# Mutating a minibinder against an Actinomycetes signal protein

The target is a signal protein from Actinomycetes.

Target sequence: MAVGSNEPADVQSAWWSWAAGSPSGRNPVEDTTGEFCAVDQPSDLWSLAGTFGESVTRNCDIPAGRTLVAPAVNQRGPEEDCEAFKETATGTLTLDGKEVTLKRWSPMPITITGVPGNPASDEGSVRAYGCGLWSVLPPLPPGPHKVEIRGTSGDFHTSATYNLTVAP

Starting minibinder sequence: MRRADRRLMERIREAIREEGLTPDQAEEVEKKLGHYIDLFRIYGLNRRAIREHLKDLREVFEKYGLLRYFRIVEDHFLG

In silico complex, binder last:
């Protein structure tokens, strides 16, 4: 299924639905190795994730031609939570050792679809606000790439390093 | 941080003082509680996921003799 849009609200909705699209135990945000990184990825975007507070390195094979979506730190919830979040959210993202400029997306309405047993949202269709520090990267050339994600909001810290192998 | 979340932290700080935790122990408890408060608000986790994460926090409370206060935390998030 394609997302069909790079608009911030559609990107956030797709990302959260991807994060909420797998149950605990086989969910890409919980994943400490990368073995679940490809689960239910849309056909036109490829999501990368931070963590629930762990520091992980994930190895992930990705197809050619995918636009990458990577938040450094992101939130969903009531609008006021997103307003408070942007006061304390900081982060960096590097691609192959070079810092990527993050987009600070203000609170906006999103819709999230969660499966039973997922660790990231309620089951079913959920309306919330989404916000955060985001990157949308053009498709990477074939071969190895490294993406380093670091984010902080208050006492919450997220740290993920992706060793990507992009298909020819 | 929501107002109720700040009140939860203050209540646990009182428990820390009552039980006489060292500064290092207090810092560990406060940082861990703060982490889960922020995590639960950032991700909007469902009750099942919150309960699973709270197992890790409960271990920290038990480690430092705070287990009798842990239901205050559970009631706050799962209430």
């Amino acid at each position: 299924m394609a997302v069909g849009s790079n608009e911030p609200a559609d990107v956030q909705s797709a990302w959260w639905s991807w994060a909420a699209g797998s149950p605990s135990g086989r969910n890409p945000v919980e994943d400490t190795t990368g073995e679940f990184c490809a689960v239910d990825q849309p056909s036109d975007l490829w999501s990368l994730a931070g963590t629930f507070g762990e520091s992980v390195t994930r190895n992930c094979d990705i197809p050619a031609g995918r636009t990458l979506v990577a938040p450094a730190v992101n939130q969903r919830g009531p609008e006021e939570d997103c307003e408070a979040f942007k006061e304390t959210a900081t982060g960096t993202l590097t691609l192959d050792g070079k810092e990527v400029t993050l987009k600070r997306w203000s609170p906006m309405p999103i819709t999230i679809t969660g499966v039973p047993g997922n660790p990231a949202s309620d089951e079913g269709s959920v309306r919330a606000y989404g916000c955060g520090l985001w990157s949308v990267l053009p498709p990477l050339p074939p071969g190895p790439h490294k993406v380093e994600i670091r984010g902080t909001s208050g006492d919450f810290h997220t740290s993920a390093t992706y060793n990507l192998t992009v298909a020819p | 941080m929501r107002r109720a979340d700040r009140r939860l932290m203050e209540r646990i700080r009182e428990a820390i003082r009552e039980e006489g935790l060292t500064p290092d122990q207090a810092e560990e408890v406060e940082k861990k509680l703060g982490h889960y408060i922020d995590l639960f608000r950032i991700y909007g986790l469902n009750r099942r996921a919150i309960r699973e994460h709270l197992k890790d926090l409960r271990e920290v409370f038990e480690k430092y003799g705070l287990l009798r206060y842990f239901r205050i935390v559970e009631d706050h998030f799962l209430g």

Every structure and every change in binding described here comes from computation, and none has been measured.

## Step 1: I42N

Binder residue I42, in helix 2, rests against the target's Q75, F85 and F156, and its backbone hydrogen-bonds to that of R76. Mutating it to asparagine is predicted to diminish binding, so the starting design remains the current lead.

N42 keeps the backbone bond and adds a hydrogen bond to the target's S153, but loses touch with F156. The new bond probably cannot make up for removing a hydrophobic side chain from beside aromatic rings.

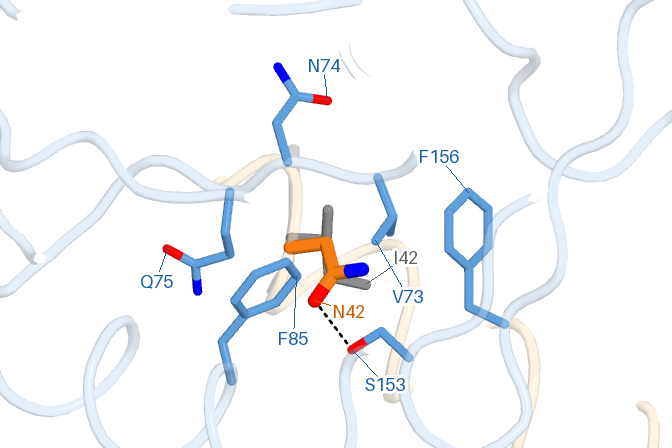
I42N near Q75, F85, S153 and F156, with the old side chain in gray, the new one in orange and target residues in blue. Here and below, any dashes link polar atoms that lie close in one sampled model; only those that persist from model to model count as bonds in the text.

## Step 2: H35F

Earlier in helix 2, H35 leans on the target's F156. With phenylalanine in its place, computed binding goes up, and H35F joins the current lead.

The new ring retains F156 and also reaches the target's G53, D155 and H157. Elsewhere, hydrogen bonds from binder Y43 to target R76 and from binder N46 to target S121 drop out. Broader coverage by a less polar ring seems to outweigh those losses.

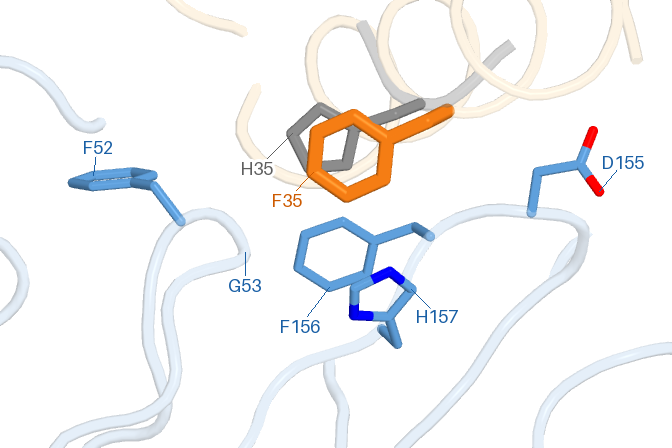
H35F with target residues G53, D155, F156 and H157.

## Step 3: L39I

L39, one helical turn past F35, lies against the target's F52 and F156. Exchanging it for its isomer, isoleucine, is predicted to be severely damaging, and the leucine stays.

The mutant cannot be placed reliably on the target, so there are no new contacts to interpret. Isoleucine branches closer to the backbone than leucine does, which may suit this spot on the helix poorly.

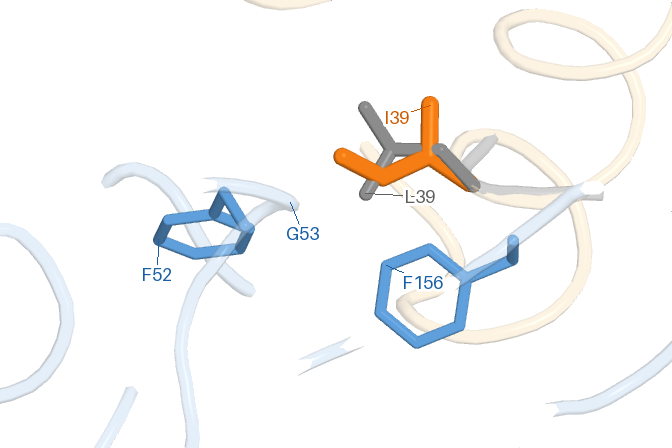
L39I beside the target's F52, G53 and F156.

## Step 4: D38Q

D38 in helix 2 touches the target's F156 and hydrogen-bonds to the backbone of D155, bringing negative side chains close together. A mutation to glutamine is predicted to boost binding, and the current lead now carries both H35F and D38Q.

Q38 stays against F156 but makes its hydrogen bond with the target's S153. The likely benefit is that a neutral amide relieves the charge repulsion while remaining able to bond, and its extra length may help it reach the new partner.

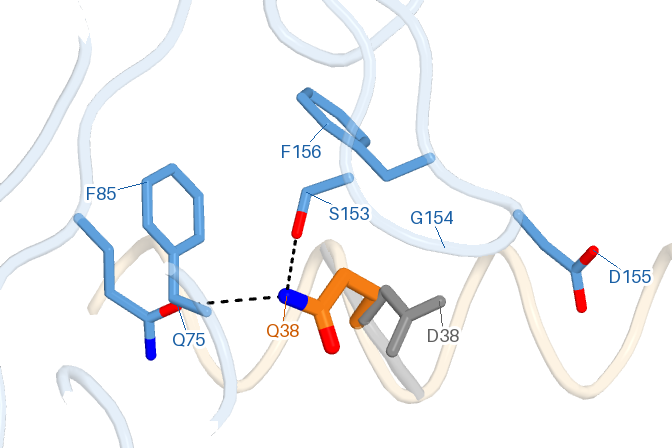
D38Q among target residues S153, G154, D155 and F156.

## Step 5: K31E

The binder's K31, also in helix 2, forms a salt bridge with the target's D155. When glutamate reverses its charge, computed binding goes down sharply, and the mutation is dropped.

E31 only grazes D155. Losing the attraction is a plausible cause, and putting another acid near the aspartate may add to the cost.

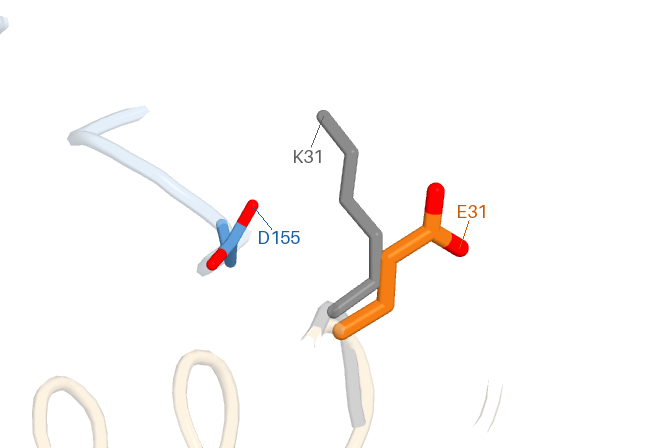
K31E and the target's D155.

## Step 6: R41G

R41 in helix 2 uses its backbone to hydrogen-bond to the target's Q75. This step removes its side chain by substituting glycine. The modelled interface deteriorates badly, so the current lead keeps arginine.

G41 makes the same backbone bond, which leaves the result unexplained by contacts. One possibility is that glycine, being very flexible, loosens the helix that presents the neighbouring I42 and Y43 to the target.

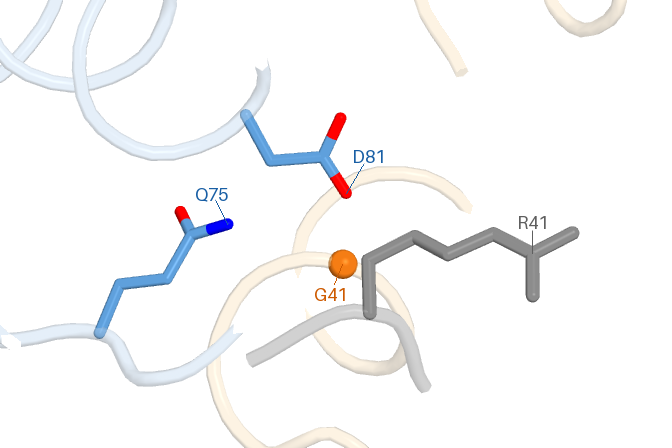
R41G with the target's Q75 and D81.

## Step 7: G34I

G34 sits in helix 2, in only glancing contact with the target's D155. Installing isoleucine here is predicted to diminish binding greatly, and the glycine is retained.

No trustworthy bound arrangement emerges for this mutant. The helix may pass too close to the target to accommodate a bulky, branched side chain, though that remains a guess.

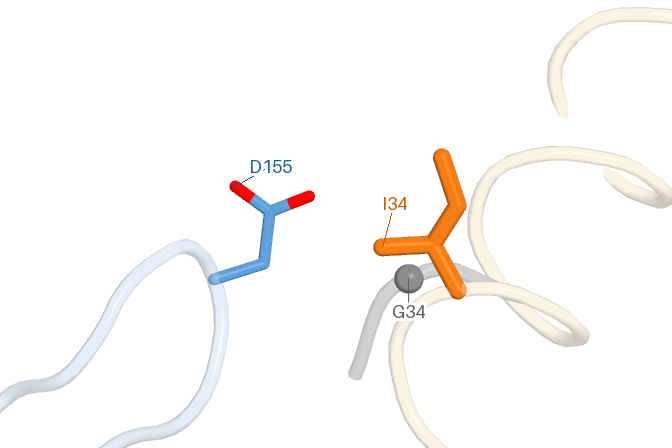
G34I next to target residue D155.

## Step 8: F35L

The binder's F35 covers the target's G53, D155, F156 and H157. Leucine keeps this helix 2 position hydrophobic while removing the ring. Computed binding falls steeply, and F35 stays in the current lead.

Where the mutant would sit on the target is uncertain. Since both histidine and phenylalanine give a defined contact with F156, a flat aromatic ring may matter more here than hydrophobicity alone.

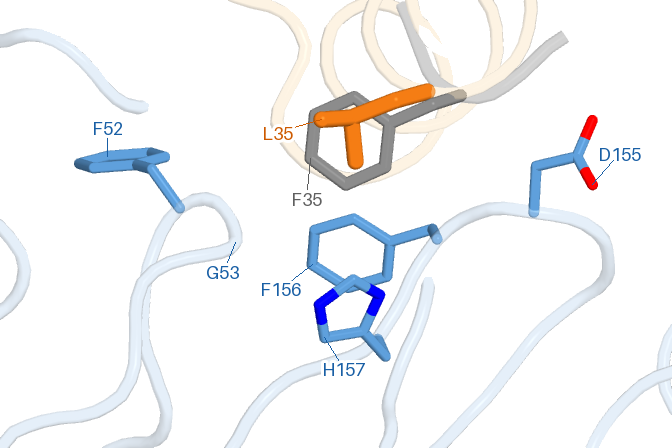
F35L with G53, D155, F156 and H157 of the target.

## Step 9: K31I

This step returns to the binder's K31 and its salt bridge with target D155, now substituting uncharged isoleucine. The mutation is predicted to be highly damaging and is not kept.

Like glutamate, I31 hardly reaches D155. Because it brings no negative charge, repulsion cannot be the whole story at this position. The simplest reading of both mutations is that the lysine's attraction to D155 is valuable in this version of the binder.

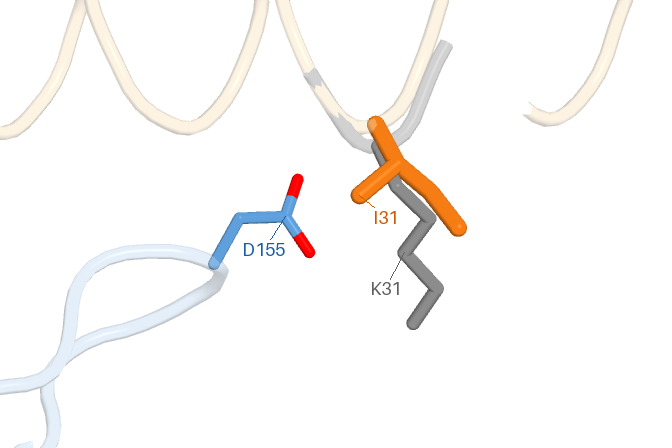
K31I alongside the target's D155.

## Step 10: Y43F

At the end of helix 2, Y43 nestles among the target's W16, V29, F52 and A120 and hydrogen-bonds to the backbone of T51. Phenylalanine, which lacks only the hydroxyl, is predicted to be tolerated, with binding about unchanged. The current lead keeps tyrosine.

F43 gives up the T51 bond and the V29 and A120 contacts. It holds on to W16 and F52, picks up F156 and makes a backbone hydrogen bond to the target's R76. The hydroxyl appears dispensable, perhaps because these new contacts compensate.

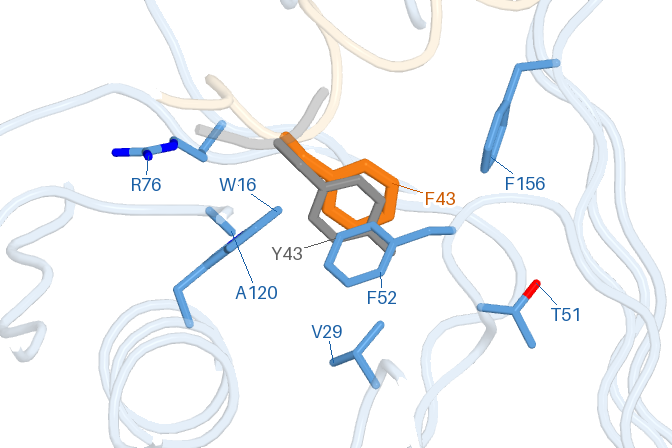
Y43F among target residues W16, V29, T51, F52, R76, A120 and F156.

## Step 11: H53K

Over in helix 3, the binder's H53 just brushes the target's F52. Replacing it with lysine is predicted to be advantageous, and H53K joins H35F and D38Q in the current lead.

K53 has equally faint contact with F52, so direct interactions do not account for the gain. Lysine may favor the helix more than histidine does, or its positive charge may complement this acidic target from a distance.

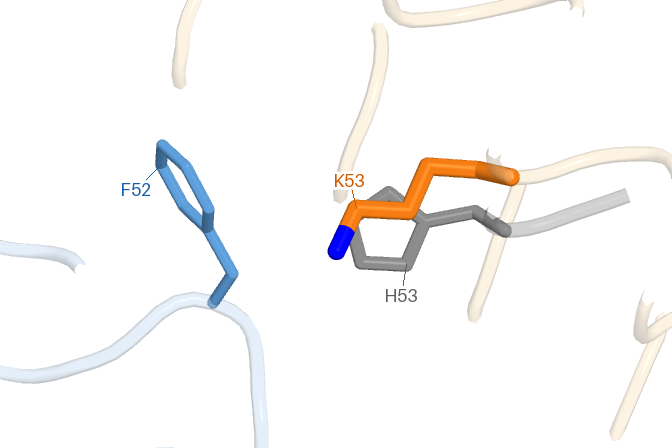
H53K near the target's F52.

## Step 12: L39I

The mutation from step 3 returns, now in a binder carrying Q38 and K53. L39 still sits against the target's F52 and F156. With isoleucine there, the modelled interface again deteriorates severely, and leucine remains.

This time there is a structure to inspect. I39 touches both phenylalanines, while the binder's Y43 loses contact with target V29. Binder K31 regains its salt bridge to D155, which the current lead lacks, without rescuing the design. Branching near the backbone may strain or shift the helix enough to disturb its neighbours.

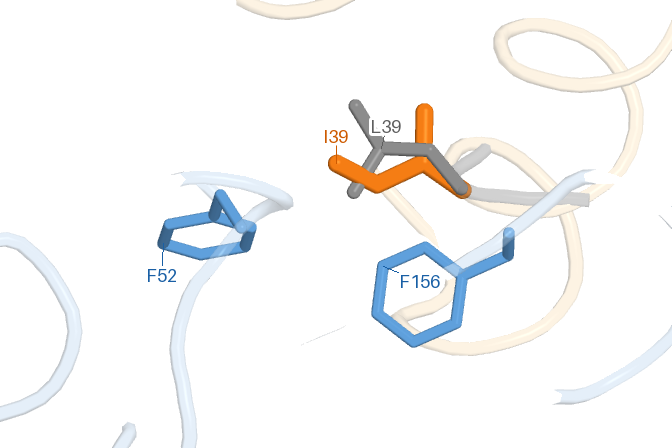
L39I with target residues F52 and F156.

## Step 13: R2S

R2, in a loop at the binder's N-terminus, forms a salt bridge with the target's D81. Shortening it to serine is predicted to diminish binding, so the current lead is unchanged.

S2 makes no lasting contact with the target. A short, neutral side chain presumably has neither the reach nor the charge to engage D81.

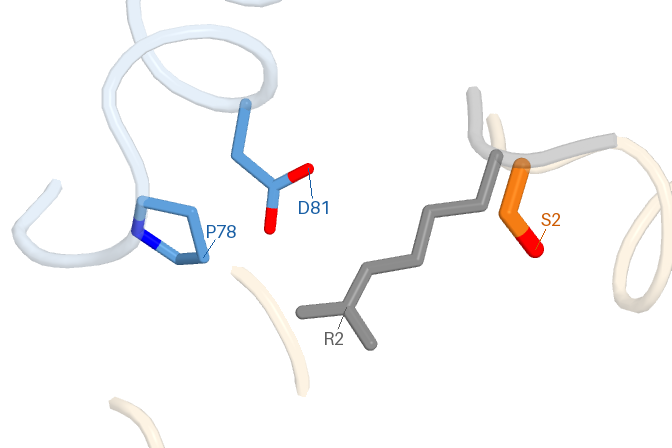
R2S near the target's P78 and D81.

## Step 14: Y43L

In the current lead, Y43 of helix 2 contacts the target's W16, V29, T51, F52 and F156, with hydrogen bonds to the T51 backbone and, through its own backbone, to R76. On mutation to leucine, computed binding goes down by a wide margin. Tyrosine stays.

L43 keeps only W16 and F52, and the hydrogen bonds disappear. Given that phenylalanine is tolerated, the likely problem is the missing ring, whose breadth leucine cannot match.

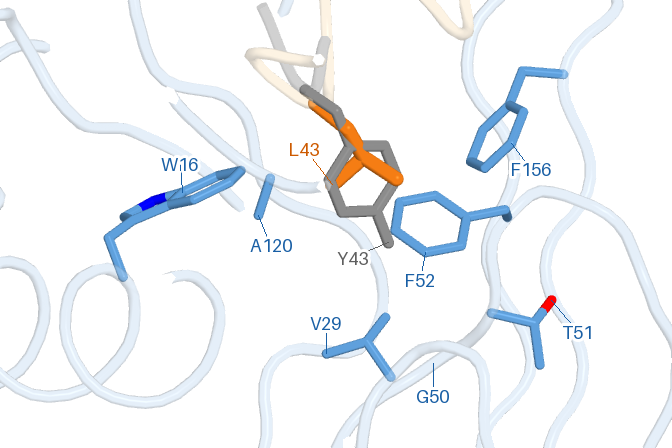
Y43L with the target's W16, V29, T51, F52 and F156.

## Step 15: R2N

Back at the N-terminal loop, asparagine replaces the binder's R2, the salt-bridge partner of target D81. The modelled interface deteriorates, and arginine is retained.

N2 makes only marginal contact with D81. Together with the serine result, this suggests that polarity alone is insufficient and that the position benefits from a long, positively charged side chain.

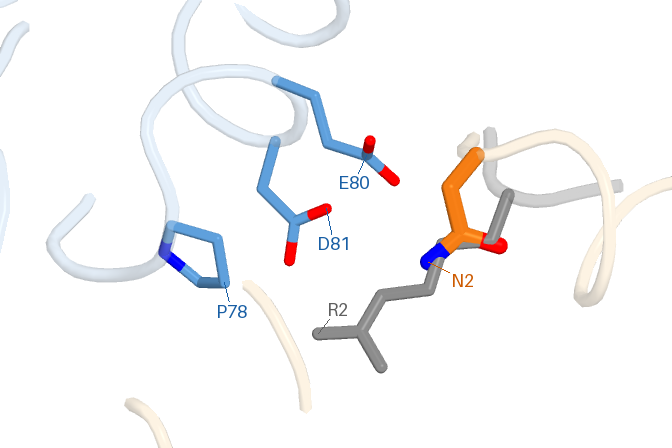
R2N beside target residues P78, E80 and D81.

## Step 16: L39F

L39, the helix 2 residue lying against the target's F52 and F156, now becomes a phenylalanine itself. Computed binding holds roughly steady, and the current lead keeps leucine.

F39 contacts the same target rings. The salt bridge from binder K31 to target D155 reappears, while binder G44 loses its backbone bond to target R76 and binder L45 loses contact with F52. These shifts may cancel out. With room for a larger residue here, isoleucine's trouble looks more like a matter of shape than of size.

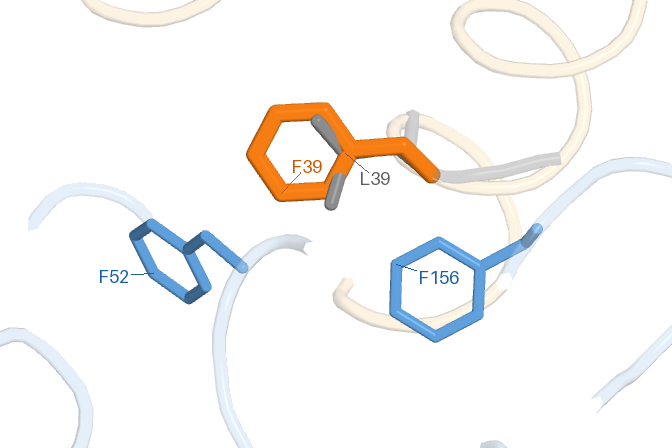
L39F alongside the target's F52 and F156.

## Step 17: Y43Q

Glutamine takes the place of the binder's Y43, which touches the target's W16, V29, T51, F52 and F156 and hydrogen-bonds with T51 and R76. This is predicted to be very damaging, and the mutation is set aside.

Q43 is left touching only F52. A flexible polar side chain seems a poor match for this largely hydrophobic pocket. Across the residues tried at position 43, an aromatic ring is what separates the tolerated from the damaging.

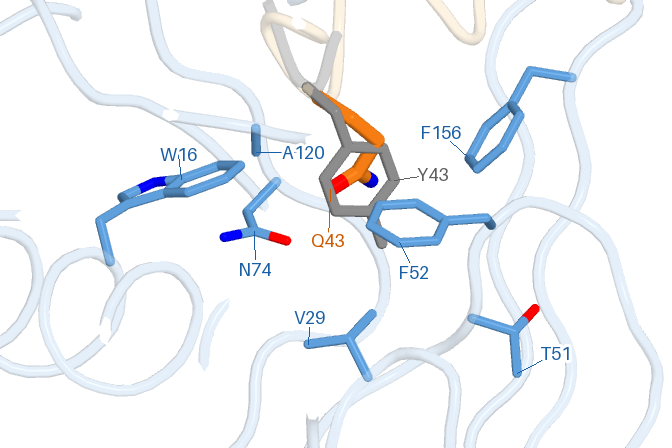
Y43Q among target residues W16, V29, T51, F52 and F156.

## The final design and what the target favors

The best design overall is the one from step 11, carrying H35F, D38Q and H53K. It is predicted to bind far better than the starting design, and its interface is modelled with confidence.

Final sequence: MRRADRRLMERIREAIREEGLTPDQAEEVEKKLGFYIQLFRIYGLNRRAIREKLKDLREVFEKYGLLRYFRIVEDHFLG

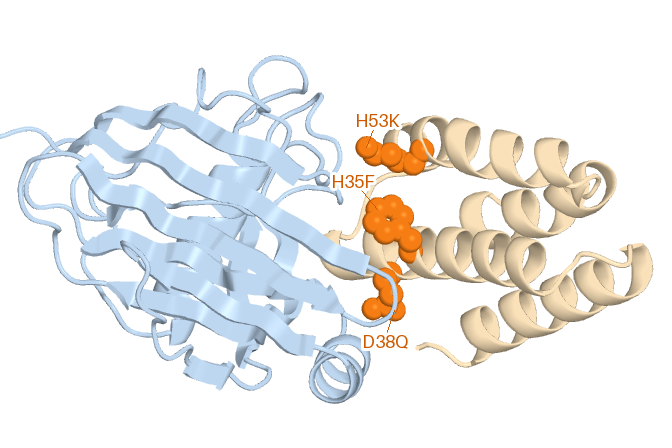
The whole final complex, with the target in pale blue, the binder in pale orange and the side chains changed by H35F, D38Q and H53K as orange spheres.

The predictions favor a binder whose helix 2 lays a hydrophobic face across the target's W16, F52, F85 and F156. That means phenylalanine at binder position 35, leucine or phenylalanine at 39, a nonpolar residue such as isoleucine at 42, and tyrosine or phenylalanine at 43. Backbone hydrogen bonds tie binder residues 41 to 44 to the target's Q75 and R76. The binder's L45, N46 and A49 meet the target loop around P119, although no step tests them.

Around this core, the predictions favor side chains that suit an acidic surface: arginine at position 2 for the target's D81, and neutral glutamine at 38 near D155. Lysine is preferred at 53 for reasons that are unclear. It also looks worth keeping at 31, even though its salt bridge is absent from the final model.

The changes predicted to cost the most binding are removing the ring at 35 or 43, placing isoleucine at 34 or 39, introducing glycine at 41, and replacing the lysine at 31.